# Design review: a minibinder against a TolC family protein

Target, a TolC family protein from an Acidobacteriota bacterium (possibly a single domain): MDVRNAAQAVDTAQKRVVASRLARESAEQQLAGEQKLYEVGRSTTFLLLQRQNELTAARTNELQAQTDYNKALADLQRATGSTLRVNSVTVENPNKP

Starting design, an 85-residue minibinder: SIPEMIRALKKLPAAQTALLKAAKDPDVTNDEVEAAKDEVVEQLEKAAKVMEDNGQDDTADSLREQAKITKKINVKEDREAAKES

A model of the two together, with the target as the first chain:
């Protein structure tokens, strides 16, 4: 993967992390609101469980986005052929292919 | 490990959907719905432990909060209330 393609992949992955975080935060707010309604008898078991399922899906998507971002960073570091100090990823030698 | 974390989270929708379907089915007993609820709680707590072990403390805390919310659902009372409506 050349450097330009790797850099664009990092940018795309970063945008997905931001979007997925916002979606997860929204799902958390919806669950919190639904729980309050449930406690006062104004919601249902179905709606509460549906909000929980939606939060779980958003959380899984967010973790995937974060993982893809870290992978894209590692790919960029490998494509540049340089050794970088990174908080979460060990830099490897460039592949010879 | 990251694959371990993703695998733990991906098990949750099936358990949560199974509970949703069981709670709505009049042929499913309250004991069976309660067992499905216990399964959701167990899977949420297992996922939280996996996240904690991998340094994802905020996610682990959130998953444990979901487990607490699920535990507080009164299956029998809610299904009886639905029949009144």

The site was a largely helical surface of the target. In the starting design, binder helix 1 ran from target T67 and L63 past T56 and N53 to L49 and F46. Binder helix 3 lay against target R59, L55, Q52 and L31, while the following loop and helix 4 reached target T45 and Y38.

Nothing was measured in a lab: every structure and outcome was computed. Each candidate carried replacements in the binder and was compared with its parent, the best design up to that point.

## 1. Q56F and I69R

With Q56F and I69R in place, recognition of the target was predicted to deteriorate. In helix 3, binder I69 had rested against target L31, Q35 and L48. Arginine kept only Q35, suggesting that a long, charged side chain suited this leucine-rich patch poorly. Loop residue Q56 had made no steady contact, and phenylalanine there only grazed target L63, Q66 and N95. Either replacement could have caused the loss, and neither was kept.

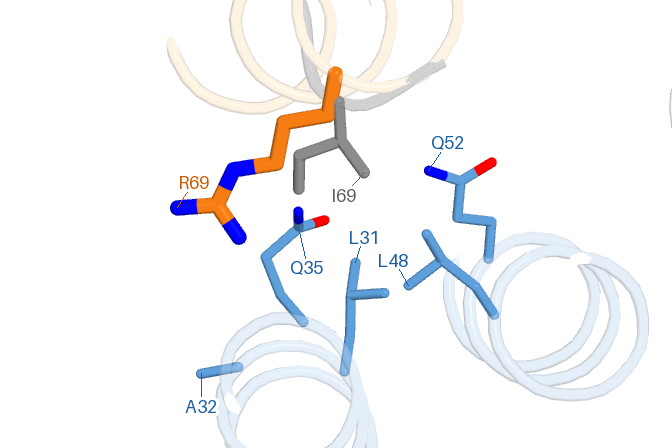
I69R beside target L31, Q35, L48 and Q52, with the old side chain gray, the new one orange and target residues blue. These views use one predicted model apiece and draw its polar contacts as dashes; the description keeps to bonds found in a majority of the models.

## 2. L12V, I69H and D78S

L12V, I69H and D78S versus the parent: about equivalent in predicted binding. In helix 1, V12 met target T56 as leucine had. H69 gave up target L31 and Q35 but kept L48, reached Y38 and hydrogen-bonded to Q52. In helix 4, D78 had hydrogen-bonded to target Y38 and T45; serine kept the T45 bond and traded Y38 for contact with F46. Gains and losses may have cancelled, and the parent stayed.

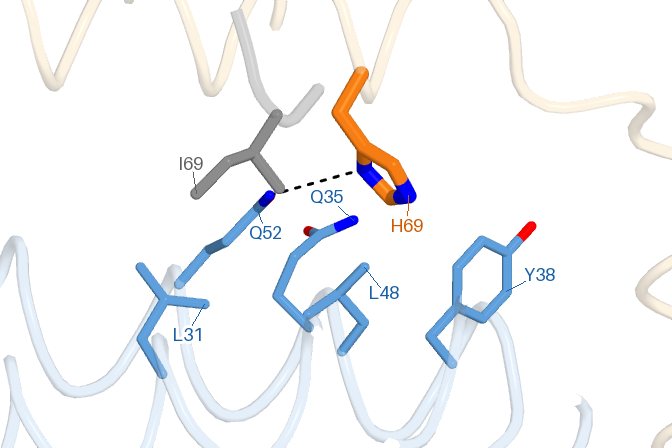
I69H with target L31, Q35, Y38, L48 and Q52.

## 3. L19V and Q66Y

For the L19V and Q66Y candidate, modelled binding showed a loss relative to the parent. Shortening L19 in helix 1 left it almost out of reach of target L49. In helix 3, tyrosine kept Q66's contacts with target L31 and L55 and added Q52, but lost the hydrogen bond to R59. Binder D78 also lost its bond to target Y38. Thinner nonpolar cover and missing hydrogen bonds were both plausible causes, and the pair was dropped.

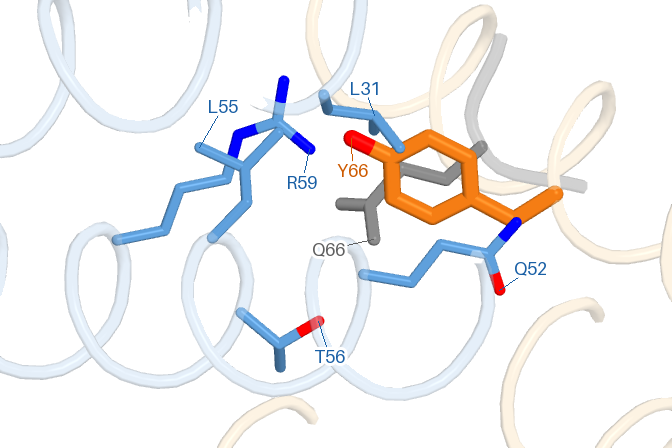
Q66Y among target L31, Q52, L55, T56 and R59.

## 4. L9R and K24E

After L9R and K24E, recognition was expected to continue essentially unaltered. In helix 1, L9 had lain against target R59, T60 and L63. Arginine lost those contacts and put a positive charge near R59, while binder K10 left target T60. Residue 24 touched target F46 with either charge. The contacts did not explain why the apparent damage at position 9 was tolerated. The parent was retained.

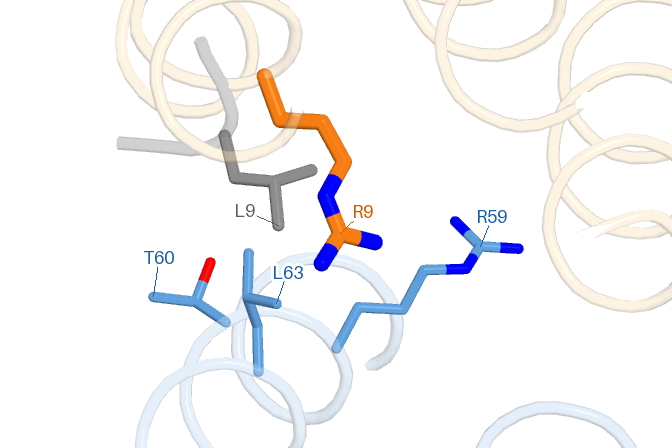
L9R near target R59, T60 and L63.

## 5. T59V and D78L

T59V and D78L versus the parent: stronger, by prediction. Leucine at 78 gave up the aspartate's hydrogen bonds to target Y38 and T45 and settled against T45, F46 and L49. Covering those hydrophobic side chains, with no carboxylate to strip of water, plausibly outweighed the lost bonds. In helix 3, V59 touched target R59 as threonine had. Binder P13, T70 and E77 gained contacts, while L9, Q66 and I69 lost some. The two replacements were not separated, and both entered the new parent.

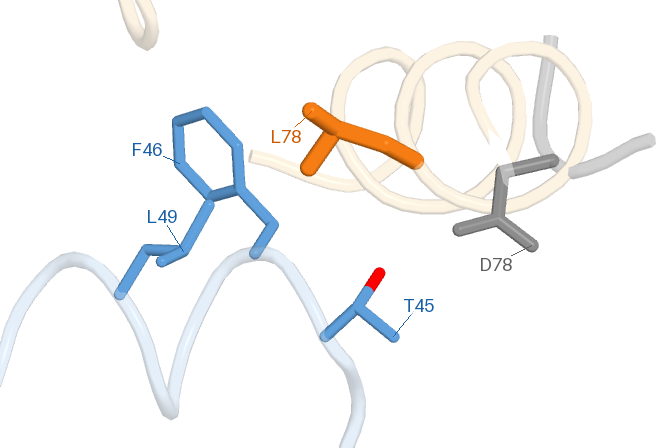
D78L with target T45, F46 and L49, the old binder laid onto the new pose.

## 6. Q16E and Q66N

The Q16E and Q66N candidate showed a large loss in computed binding. In helix 1, glutamate preserved Q16's contact with target N53 and hydrogen bond to T56, and added a bond to the N53 backbone. N66 still met target Q52, though binder T70 left L49. These modest changes did not account for so large a drop. A partly buried charge at 16 or shorter reach at 66 may have been responsible. Both were discarded.

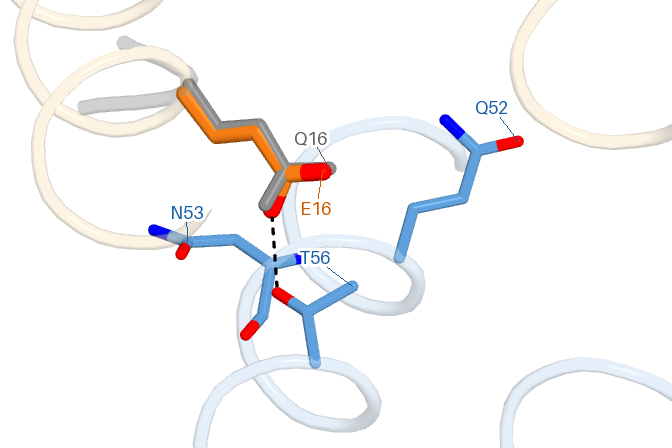
Q16E beside target Q52, N53 and T56.

## 7. L63F and A81S

With L63F and A81S, predicted recognition remained about the same. In helix 3, L63 had only brushed target T56 and R59, whereas phenylalanine rested against R59. In helix 4, serine kept A81's contact with target T44 and hydrogen-bonded to the F46 backbone. However, binder S62 lost its bond to target R59, and P13 and T70 lost packing, perhaps offsetting the additions. Neither replacement was carried forward.

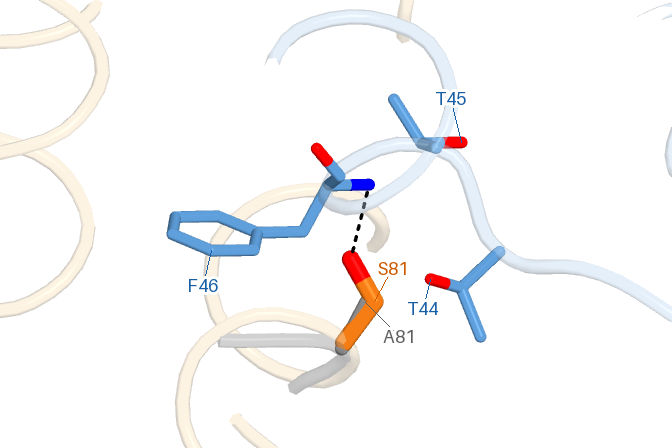
A81S next to target T44, T45 and F46.

## 8. S62D

S62D versus the parent: equivalent in modelled binding. In helix 3, the serine's hydrogen bond to target R59 became a salt bridge. Charge pairs at a protein surface often repay little more than the cost of displacing water, which may explain why either polar partner served. S62 stayed.

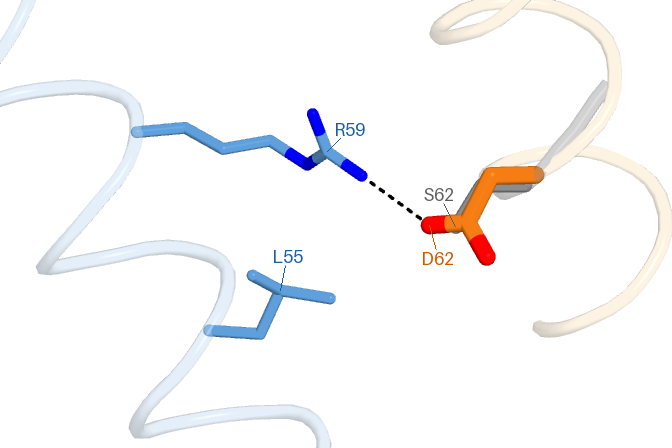
S62D with target L55 and R59.

## 9. L9E, S62V and S85A

Predicted binding for the L9E, S62V and S85A candidate fell below the parent's. E9 formed a salt bridge with target R59 but lost the leucine's contact with T60. V62 could not hydrogen-bond to R59 and only skimmed target L55. At the binder's C-terminus, alanine touched target F46 as S85 had. Losing the polar partner at 62 was one possible cause, although candidate 7 had lost that bond without an overall penalty. The parent stood.

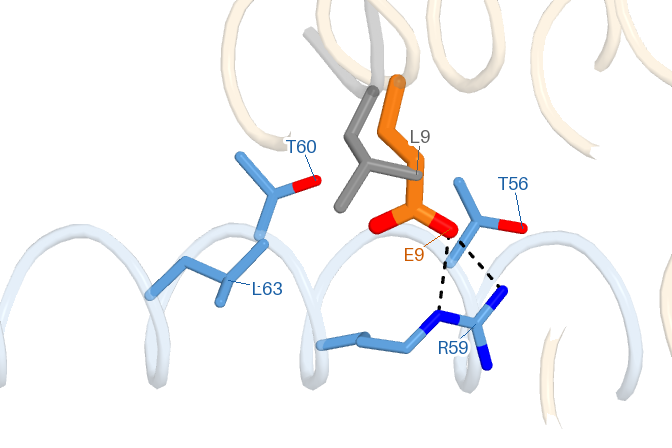
L9E near target T56, R59, T60 and L63.

## 10. A81P

Once A81P was made, recognition was predicted to deteriorate sharply. Residue 81 lost its contact with target T44, and binder A82 and S85 both came away from target F46. Proline lacks the backbone amide hydrogen that a helix needs, so it probably distorted the end of helix 4. That reading also fitted the earlier tolerance of serine here. Alanine was kept.

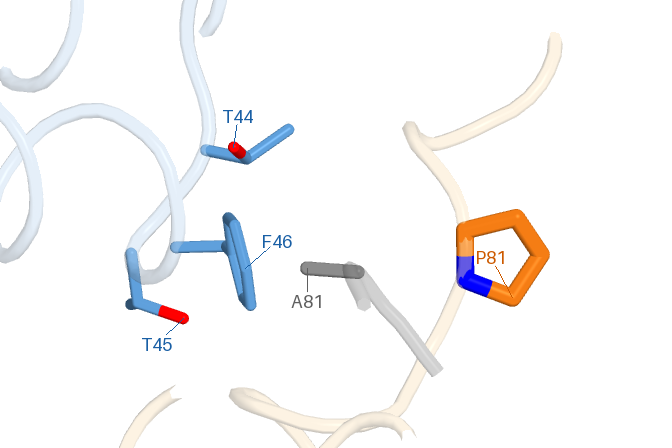
A81P with target T44, T45 and F46.

## 11. I2F and Q16W

I2F and Q16W versus the parent: far weaker, as computed. At the start of helix 1, F2 kept target L63 and added Q66 and T67. W16 spread over target L49, Q52 and N53 but lost the hydrogen bond to T56, and binder T17 lost its bond to N53. New bonds from binder Q66 to target Q52 and R59 did not rescue the candidate. The bulky ring may have disrupted the polar middle of the site, though I2F could have contributed. Neither was kept.

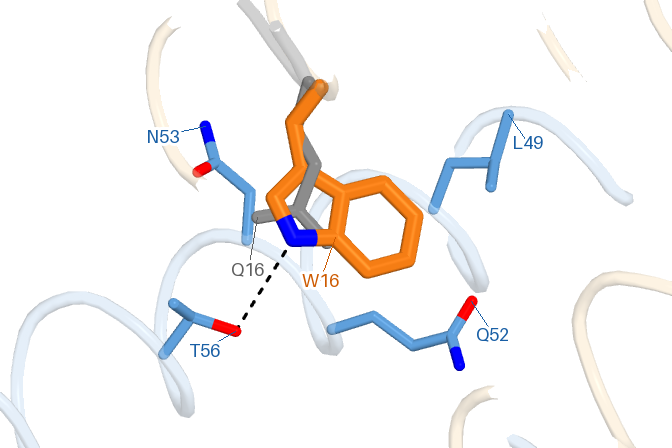
Q16W among target L49, Q52, N53 and T56.

## 12. I69V

For the I69V candidate, modelled binding showed a gain over the parent. Both side chains only grazed target Q35, L48 and Q52, so the contacts offered no explanation. Removing one carbon may have let helix 3 sit more comfortably while staying nonpolar. As the sole replacement, I69V could be credited with the gain, and it joined the parent.

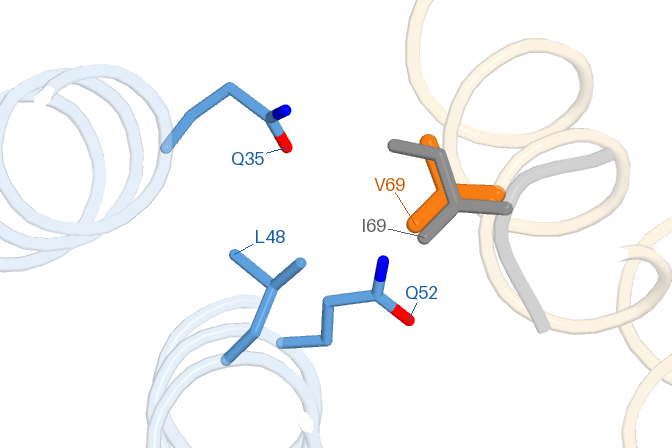
I69V beside target Q35, L48 and Q52.

## 13. L44Y

With L44Y, recognition was expected to deteriorate greatly. In helix 2, L44 had been just within reach of target T56, and tyrosine only brushed Q52 and T56. The larger changes were in helix 1: binder Q16 exchanged its hydrogen bond to target T56 for one to the L49 backbone, L9 lost a backbone bond to T60, and P13 moved from A57 to T56. The larger, more polar ring probably disturbed the packing that positioned helix 1. L44 remained.

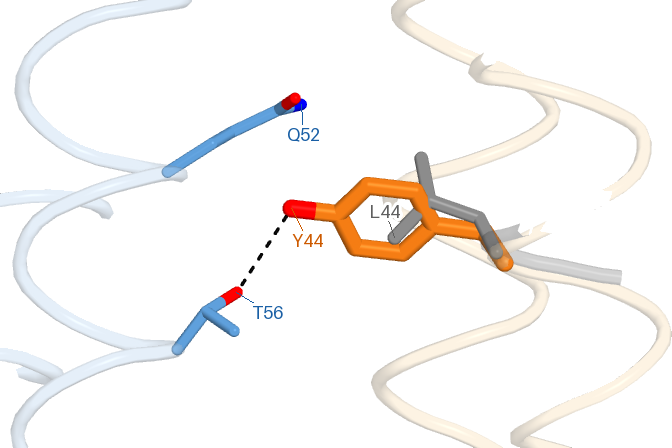
L44Y near target Q52 and T56.

## 14. P13F, N74E and R79K

P13F, N74E and R79K versus the parent: stronger in predicted binding. In helix 1, P13 had touched only target A57, whereas phenylalanine covered N53, T56 and A57. Binder M5, L9 and L20 also gained packing, although Q16 and T70 lost some and L9 lost its backbone bond to target T60. Loop residue 74 and helix 4 residue 79 made no steady contact before or after. A broader side chain and a more regular helix made P13F the likeliest contributor, but it was not tested alone. All three were carried forward.

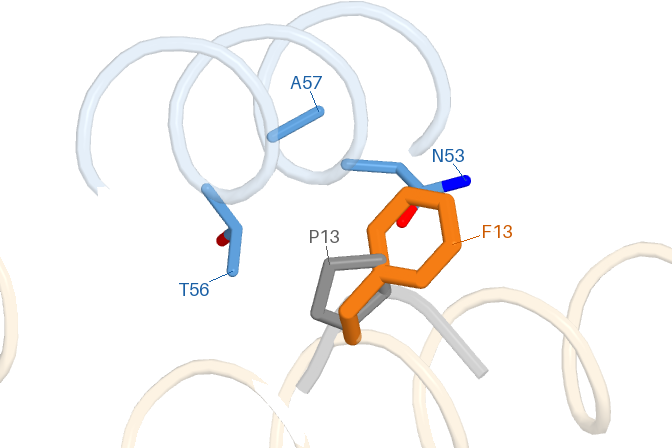
P13F with target N53, T56 and A57.

## 15. I2S and L20K

The I2S and L20K candidate showed parity with the parent in computed binding. S2 lost target L63 and barely reached T67, while binder I6 picked up Q64. Further along helix 1, K20 kept the leucine's contacts with target F46, Q50 and N53, lost L49 and hydrogen-bonded to Q50. Lysine's long aliphatic stem may have stood in for much of the leucine. The parent was unchanged.

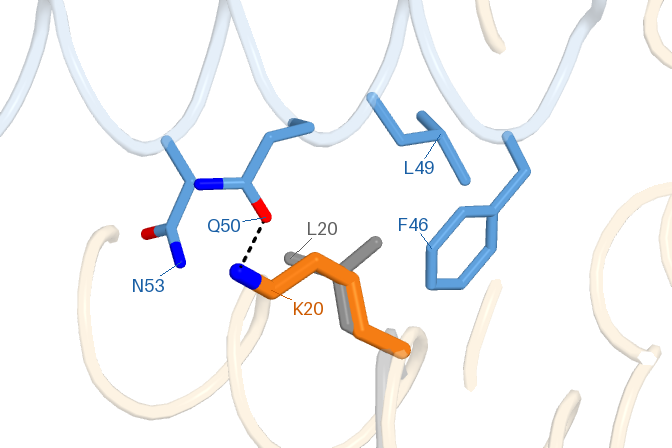
L20K among target F46, L49, Q50 and N53.

## 16. I73L

After I73L, predicted recognition continued much as before. From the loop following helix 3, leucine kept the isoleucine's contacts with target T45 and L49 and added Y38, while binder V69 gained Q35. Either branched nonpolar residue appeared to fill this position adequately, and I73 stayed.

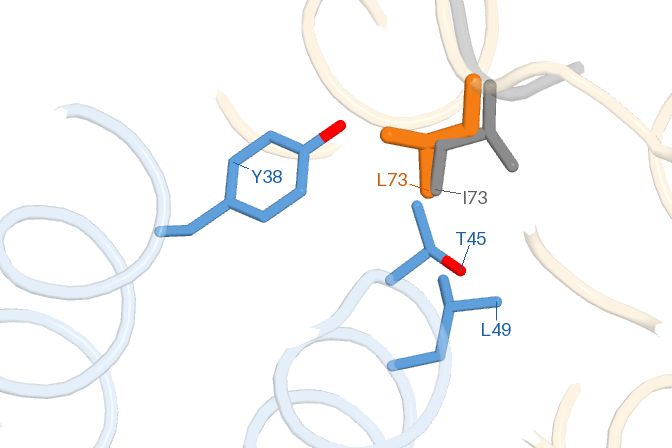
I73L beside target Y38, T45 and L49.

## The best design and what the target wants

Candidate 14 was the best overall: SIPEMIRALKKLFAAQTALLKAAKDPDVTNDEVEAAKDEVVEQLEKAAKVMEDNGQDDVADSLREQAKVTKKIEVKELKEAAKES

It carried P13F, T59V, I69V, N74E, D78L and R79K. Its predicted binding was far better than the starting design's, and its interface was modelled with confidence.

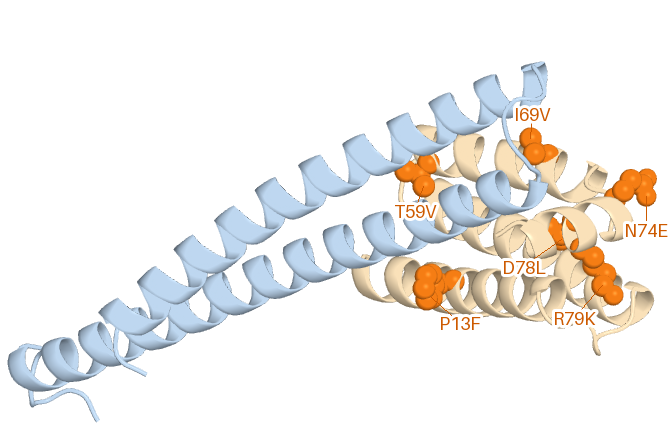
The whole final complex, with the target pale blue, the binder pale orange and side chains that differ from the start as orange spheres.

The predictions favor nonpolar cover over target T45, F46 and L49, supplied by binder L19, L20, I73 and L78, and an intact helix 4 with a small residue at 81. Further along the site, they favor a broad side chain such as F13 over target N53, T56 and A57, with binder I2, M5 and I6 meeting target L63. Position 69 did best with a small nonpolar residue, the only gain traced to a single replacement.

Between the nonpolar patches, the predictions favor neutral hydrogen-bonding partners: binder Q16 for target T56, T17 for N53, T70 for Q52, and Q66 and S62 for R59, with aspartate equally acceptable at 62. Every candidate that replaced Q16 or Q66 fared worse, though always with a second replacement present. The clearest things to avoid are proline at 81 and tyrosine at 44. Added salt bridges to target R59 brought no predicted gain, and extra contacts alone were an unreliable guide.